The target was a DUF4440 domain-containing protein.

Target sequence: METDNDKLQVLEVTRQLTLLLMIYKNVVEMNKILDPSFTLTHITGYVQSKEEWFSDIESERMKYYSCTEIKASVKIDGDKAIFVGQNLLDAQIWGTRNNWRLQQTMHLEKRNGKWIILKSVATTF

Starting nanobody, numbered sequentially along the chain: QVQLVESGGGLVQAGGSLRLSCAASGSILKILMMGWYRQAPGKQRELVAVIFRNGQTAYADSVEGRSTISSDNAKNTVYLQLSSLKPEDTAVYYCNAKIPLRHLPGDYKDYWGQGTQVTVSS

The two are predicted to dock like this:
Amino acid sequence: METDNDKLQVLEVTRQLTLLLMIYKNVVEMNKILDPSFTLTHITGYVQSKEEWFSDIESERMKYYSCTEIKASVKIDGDKAIFVGQNLLDAQIWGTRNNWRLQQTMHLEKRNGKWIILKSVATTF
Amino acid sequence: QVQLVESGGGLVQAGGSLRLSCAASGSILKILMMGWYRQAPGKQRELVAVIFRNGQTAYADSVEGRSTISSDNAKNTVYLQLSSLKPEDTAVYYCNAKIPLRHLPGDYKDYWGQGTQVTVSS
Repeated sequence: METDNDKLQVLEVTRQLTLLLMIYKNVVEMNKILDPSFTLTHITGYVQSKEEWFSDIESERMKYYSCTEIKASVKIDGDKAIFVGQNLLDAQIWGTRNNWRLQQTMHLEKRNGKWIILKSVATTF
Repeated sequence: QVQLVESGGGLVQAGGSLRLSCAASGSILKILMMGWYRQAPGKQRELVAVIFRNGQTAYADSVEGRSTISSDNAKNTVYLQLSSLKPEDTAVYYCNAKIPLRHLPGDYKDYWGQGTQVTVSS
């Protein structure tokens, strides 16, 4: 049986990533909530490693300006969770600044009382 | 090397529609994404629409709901259908293709067409 507290914790950590840490380029704090083998799958299908993603953020090859959440949902299954968020992401990606309509599907696992993000998969909506 | 040839621009009445075409040739199998940008007088070039190799699309807010980008892979051609045109859509429209220099979205080379004028009269 999933708990409302677990859903709130998953929402908090996923929103911390997308609504705060990415925008402020805080890769140190991002690393604390991402699995050591975290990957980001871009809408092109490219699977980017955490280290490659952090490099792109720090160099500003990818730059995030703001994020407006449209929808968010969480499904809890024991110590695993799936977050689905639809966001308007103001970002420079592929050399182009746009207000991108992105759906982020994140897989999480609870470890030592904390929810850790294992991967994120981006699609358009 | 990629060559892009735009066509389909012209003068159109407000409320009308126009279909822009962009034919690609050269190293087209390496293209990650193609799209349309526009530049109005005194303004910065801005994204209009993009289509990725896997078929996903994205649109600028200014044309969301009034435009459709599509591709015909047999002809190596990308289309932009614009409808409900407004005078503020008046601009030079440029076709763009991006070839990745690495696998990452931050490393690519841009190819541009020469542009095609779209003029929307009131």

All structures and effects described here were computed, and none has been confirmed by experiment.

Computed against the starting design, which was the first template, Leu32Phe was strongly negative for binding. Leu32, in the binder's CDR1, had rested against the target's Thr44, and phenylalanine reached Trp94 as well. However, the pose shifted, and the binder's Leu104 lost contact with target Tyr46. The ring may have been too bulky to fit without displacing the nanobody.

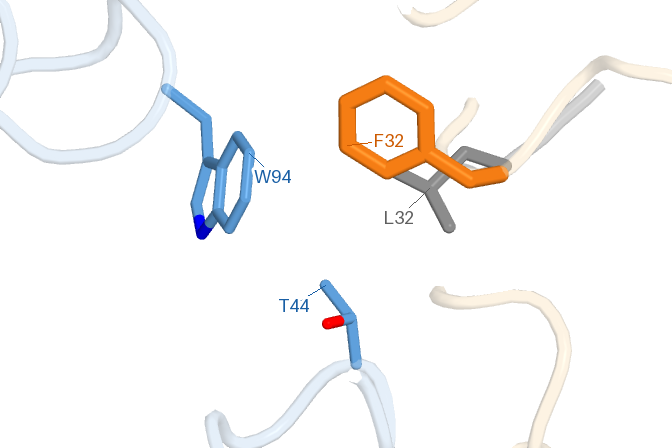
Leu32Phe beside target Thr44 and Trp94, with the old side chain in gray, the new one in orange and target residues in blue. Throughout, dashed lines are the polar contacts of just the one model drawn; the discussion ignores those that don't recur across predictions.

His103Arg, when placed in the template, left predicted binding about where it was. The CDR3 histidine had lain against the target's Tyr46, whereas arginine only grazed it, suggesting that this contact contributed little. The template kept its histidine.

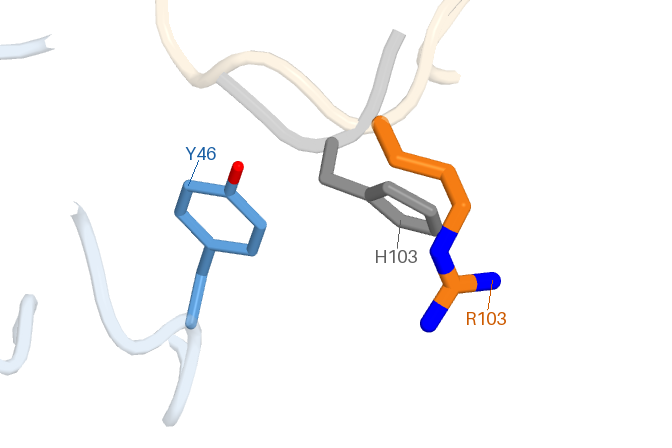
His103Arg beside target Tyr46.

The main point about Gly106Leu was that it left the modelled interaction essentially alone. Glycine at this CDR3 position had scarcely reached the target's Asp56 and Arg61, while leucine met Asp56, Met62 and Trp94. The binder's Pro105 meanwhile lost contact with target His42, so gains and losses may have cancelled. The replacement was not kept.

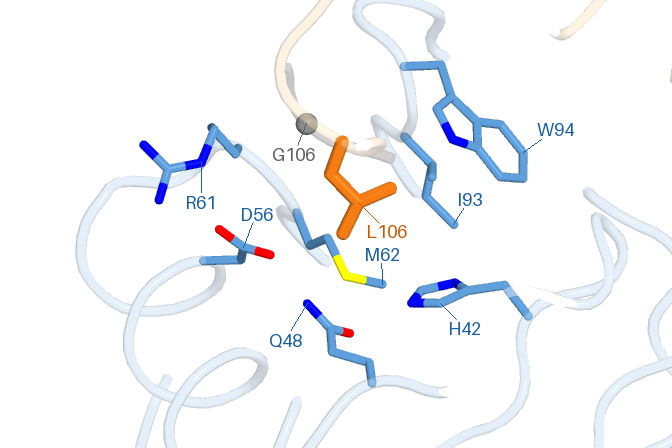
Gly106Leu among target residues including Asp56, Arg61, Met62 and Trp94.

Per the model, Leu104Ala boosted affinity for the target. The CDR3 leucine had pressed against the target's Tyr46 and Glu52, both of which alanine only brushed. Reduced contact does not itself explain a gain, although a smaller residue may have eased crowding beside the charged glutamate. This mutant became the template.

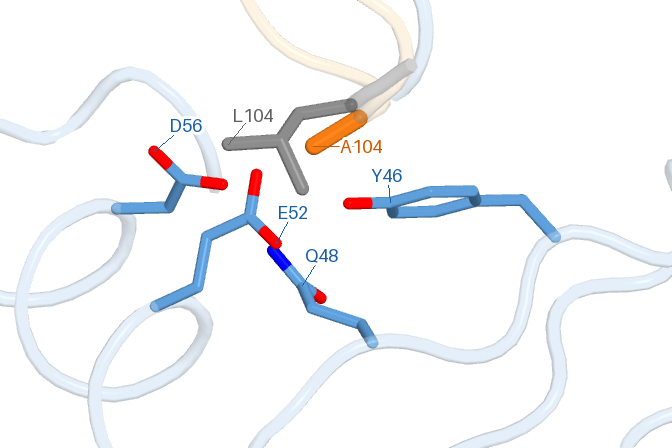
Leu104Ala near target Tyr46, Gln48, Glu52 and Asp56.

The model indicated that Ala104Asn weakened the interface. Asparagine restored the close contact with the target's Tyr46 and Glu52 that alanine lacked, and added a hydrogen bond to Glu52. That bond apparently did not repay the cost of a larger, polar side chain, and alanine was retained.

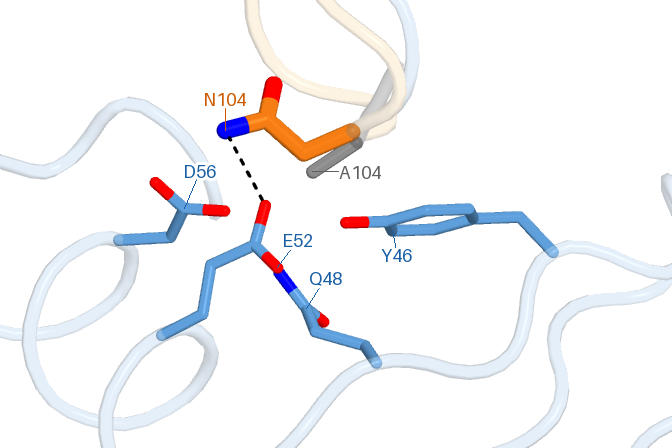
Ala104Asn near target Tyr46, Gln48, Glu52 and Asp56.

His103Arg, computed against the Ala104 template, was flat for binding. This time histidine was the residue that only skimmed the target's Tyr46, and arginine lay against it. Since neither losing nor gaining this contact had mattered, it seemed dispensable, and the template was unchanged.

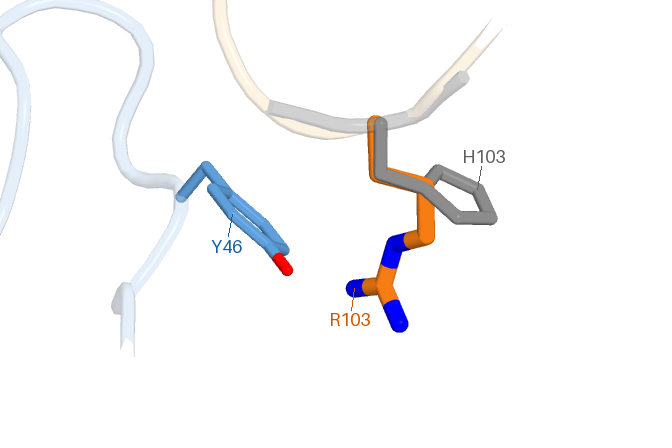
His103Arg beside target Tyr46, in the Ala104 template.

Lys98Thr, when introduced into the template, shifted predicted binding sharply for the worse. The binder's Lys98, in CDR3, had lain against the target's Trp94. The mutant could not be placed reliably on the target, so its contacts were unknown. A short, branched side chain may have been unable to cover the indole or support the loop as lysine did.

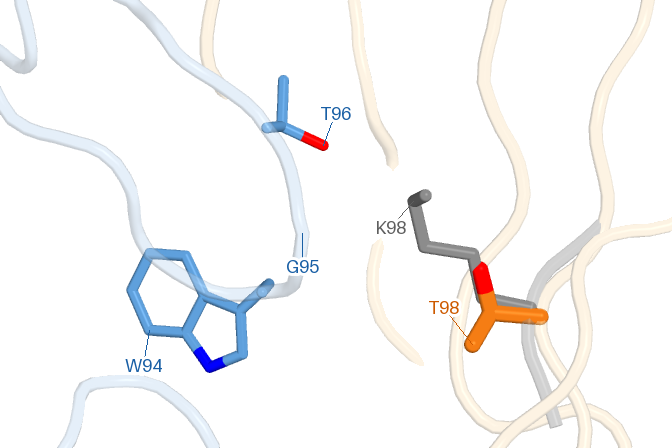
Lys98Thr laid onto the template's pose, near target Trp94, Gly95 and Thr96.

What stood out about Gly106Asp was that it weakened the computed interaction. Where glycine had only approached the target's Arg61, aspartate formed a salt bridge with it, but also came up against the like-charged target Asp56. Repulsion plausibly outweighed both the salt bridge and the hydrogen bonds gained elsewhere, from binder Thr57 to target Thr124 and from binder Lys98 to the target's Trp94 backbone.

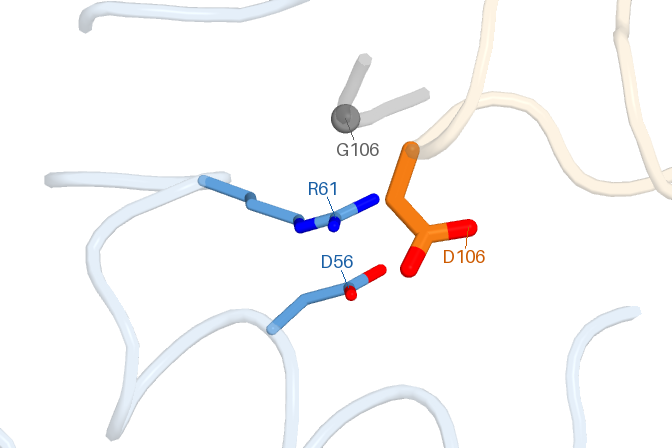
Gly106Asp beside target Asp56 and Arg61.

According to the model, Phe52Leu lowered affinity. The CDR2 phenylalanine had spanned the target's Ile43, Thr44 and Trp94, and leucine held Ile43 and Thr44 but fell short of Trp94. A hydrogen bond from binder Lys98 to that tryptophan's backbone did not compensate. Hydrophobicity alone therefore seemed insufficient without the reach of the ring.

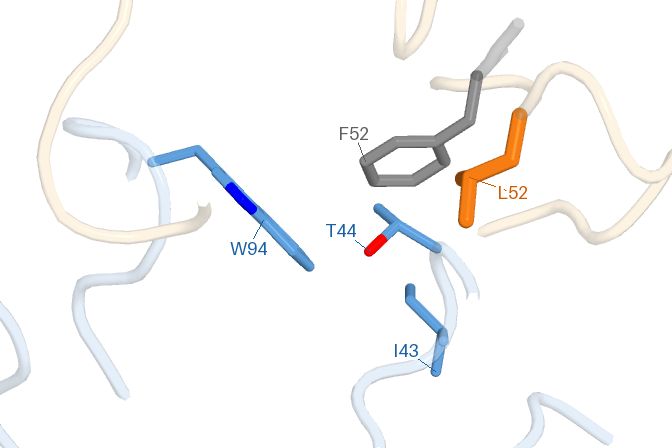
Phe52Leu beside target Ile43, Thr44 and Trp94.

The model suggested that Lys98Tyr greatly weakened the interface. An aromatic ring might in principle have replaced lysine's contact with the target's Trp94, but no dependable arrangement of the complex emerged. With both threonine and tyrosine faring so poorly, the position appeared to need lysine's flexible length, its charge, or both.

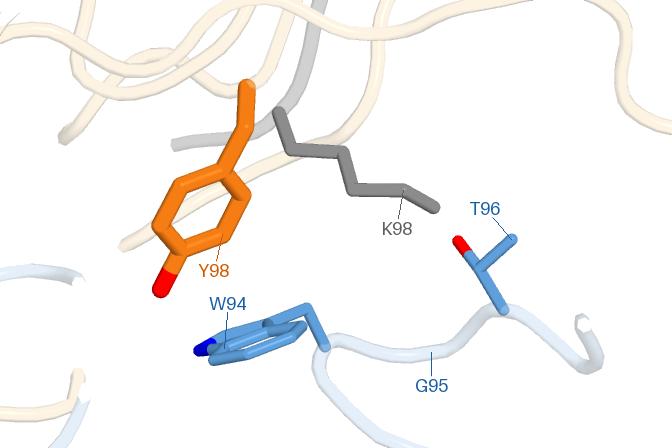
Lys98Tyr laid onto the template's pose, near target Trp94, Gly95 and Thr96.

Computed against the template, Pro105Phe was positive for binding. The CDR3 proline had contacted the target's Tyr46 and Trp94. Phenylalanine kept these and extended to His42, Gln48, Met62 and Ile93. This largely aromatic and hydrophobic pocket probably suited a broad nonpolar ring, which could fill space that proline had left empty. The mutant became the new template, carrying both Ala104 and Phe105.

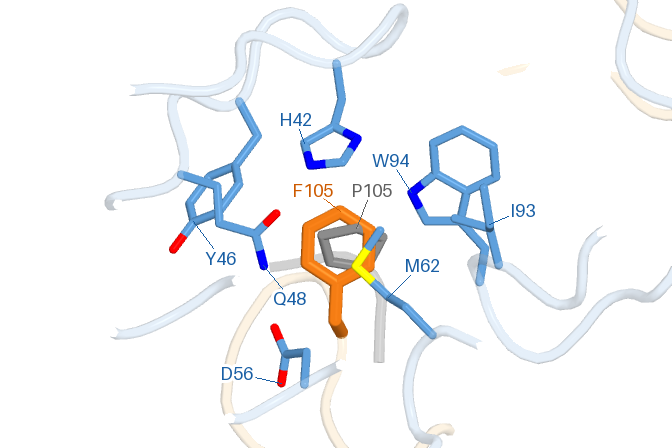
Pro105Phe among target residues including His42, Tyr46, Gln48, Met62, Ile93 and Trp94.

Phe105Glu, when placed in this template, shifted modelled binding unfavorably. Glutamate still touched the target's His42, Tyr46, Met62 and Trp94, and formed hydrogen bonds to Thr44 and Trp94, but it lost Gln48 and Ile93. The binder's Gln56 also gained contacts with target Ile43, Thr123 and Thr124. These additions apparently could not offset removing the ring and burying a charge in mostly nonpolar surroundings.

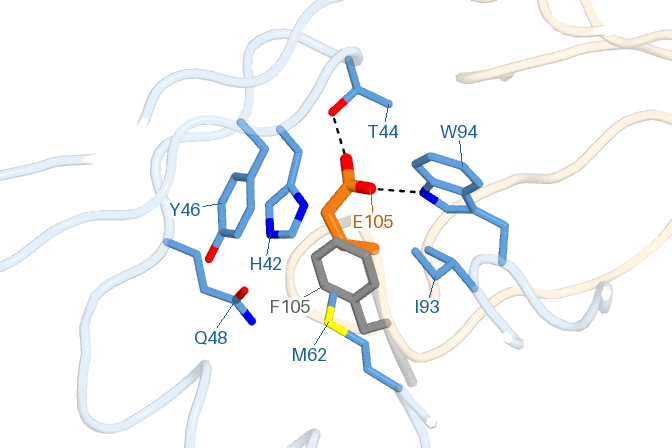
Phe105Glu among target residues including His42, Thr44, Tyr46, Met62, Ile93 and Trp94.

The finding for Tyr108Asn was that it weakened the predicted interaction. The CDR3 tyrosine had covered the target's Trp94 and Gly95, whereas asparagine offered only a hydrogen bond to the Trp94 backbone. The binder's Arg102 also came close to the like-charged target Arg61. Loss of the flat aromatic surface was a likely cause, possibly compounded by that repulsion.

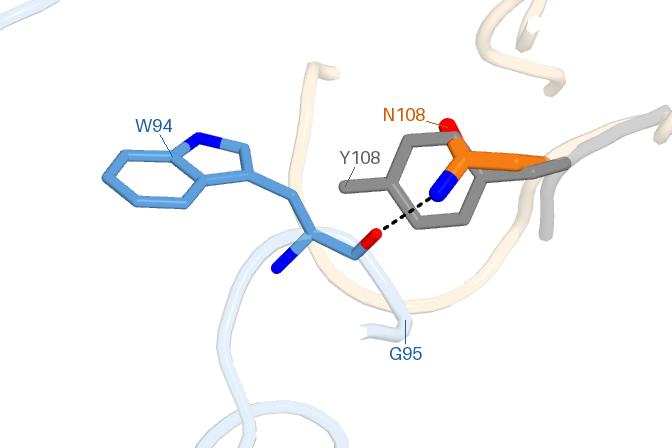
Tyr108Asn beside target Trp94 and Gly95.

Per the model, Gly106Leu lowered affinity in the Phe105 template, although it had been neutral in the starting design. Glycine had hardly met the target's Arg61, and leucine engaged Asp56, Arg61, Met62 and Trp94. However, binder Phe105 lost target Gln48 and Met62, and binder Ala104 lost target Tyr46. Leucine seemed now to compete with the neighboring ring for space.

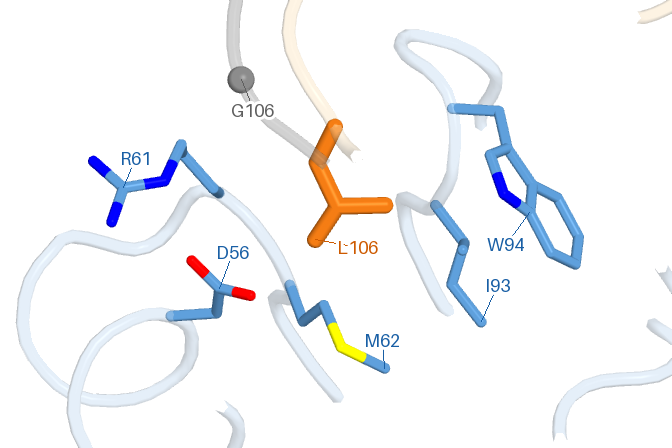
Gly106Leu among target Asp56, Arg61, Met62, Ile93 and Trp94, in the Phe105 template.

The model indicated that Gln56Glu severely weakened the interface. Glutamine and glutamate at this CDR2 position both formed a hydrogen bond to the target's Thr124, and the only contact lost was between binder Phe105 and target Gln48. The contacts did not account for so large an effect. The added negative charge, or the loss of the amide's hydrogen bond donor, may have been responsible.

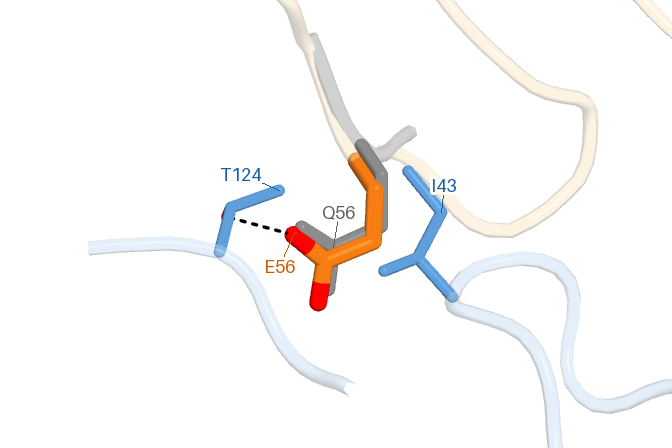
Gln56Glu near target Ile43 and Thr124.

Ala104Asn, computed against the Phe105 template, was flat for binding. Alanine now rested on the target's Tyr46, and asparagine kept that contact while again forming a hydrogen bond to Glu52. Binder Arg102 also approached target Arg61. The contacts did not show why the earlier penalty had gone, but the extra bond brought no net benefit in either template, and alanine stayed.

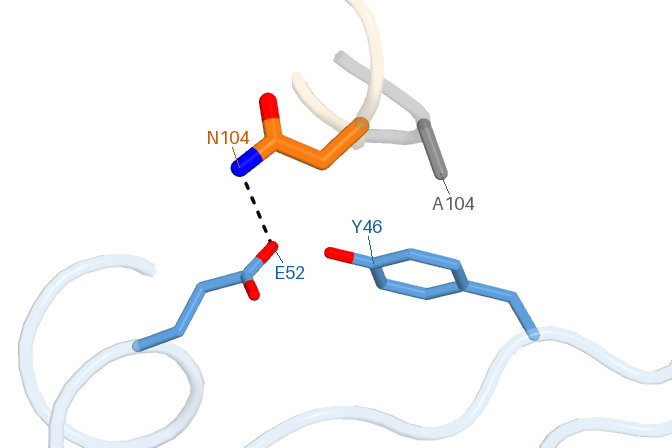
Ala104Asn beside target Tyr46 and Glu52, in the Phe105 template.

Phe52Ser, when placed in the template, shifted predicted binding unfavorably. The binder's phenylalanine had lain against the target's Ile43, Thr44, Trp94 and Trp100. Serine touched Thr44 and formed a hydrogen bond to the Ile43 backbone, but reached neither tryptophan. Binder Gln56 and Thr57 gained hydrogen bonds to target Thr124, while binder Ala104 lost target Tyr46. As with leucine, polar gains did not appear to make up for the missing ring.

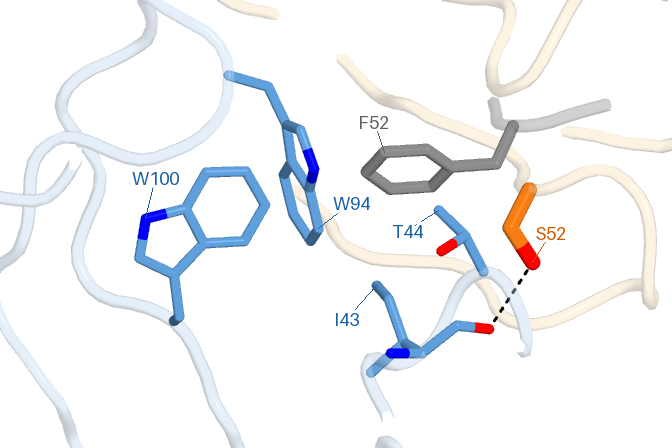
Phe52Ser near target Ile43, Thr44, Trp94 and Trp100.

The best design thus combined Leu104Ala and Pro105Phe. It was predicted to bind far better than the starting nanobody, and its interface was modelled with confidence.

Final sequence: QVQLVESGGGLVQAGGSLRLSCAASGSILKILMMGWYRQAPGKQRELVAVIFRNGQTAYADSVEGRSTISSDNAKNTVYLQLSSLKPEDTAVYYCNAKIPLRHAFGDYKDYWGQGTQVTVSS

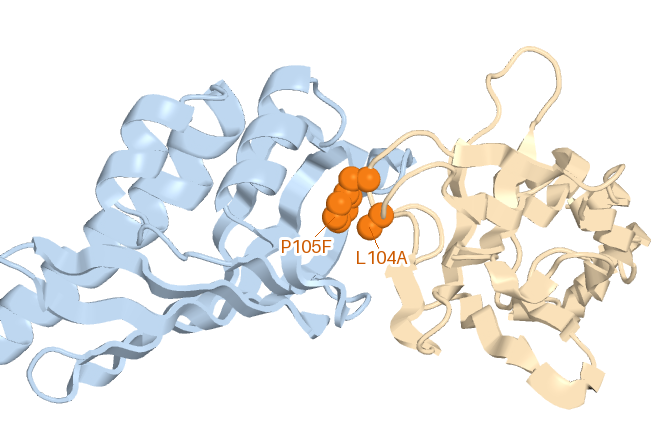
The final complex, with the target in pale blue, the binder in pale orange and the side chains that differ from the start as orange spheres.

Overall, the predictions favored aromatic side chains around the target's Trp94. Binder Phe105 filled the pocket that this tryptophan formed with His42, Tyr46, Gln48, Met62 and Ile93, binder Phe52 bridged it to Ile43, Thr44 and Trp100, and binder Tyr108 covered it together with Gly95. Beside Phe105, they favored small residues, alanine at binder position 104 and glycine at 106, while position 103 accepted histidine or arginine. They also favored keeping the binder's Leu32, a neutral Gln56 facing target Thr124, and Lys98, although that lysine was not among the final design's main contacts. The binder's Met33, Leu47, Asn54, Ala58, Tyr59 and Asp61 also met the target but were never varied.

The predictions disfavored a bulky ring at binder position 32, threonine or tyrosine at 98, and acidic residues at 56, 105 or 106. Above all, they argued against trading an aromatic contact for hydrogen bonds, or adding bulk that disturbed a well-seated neighbor.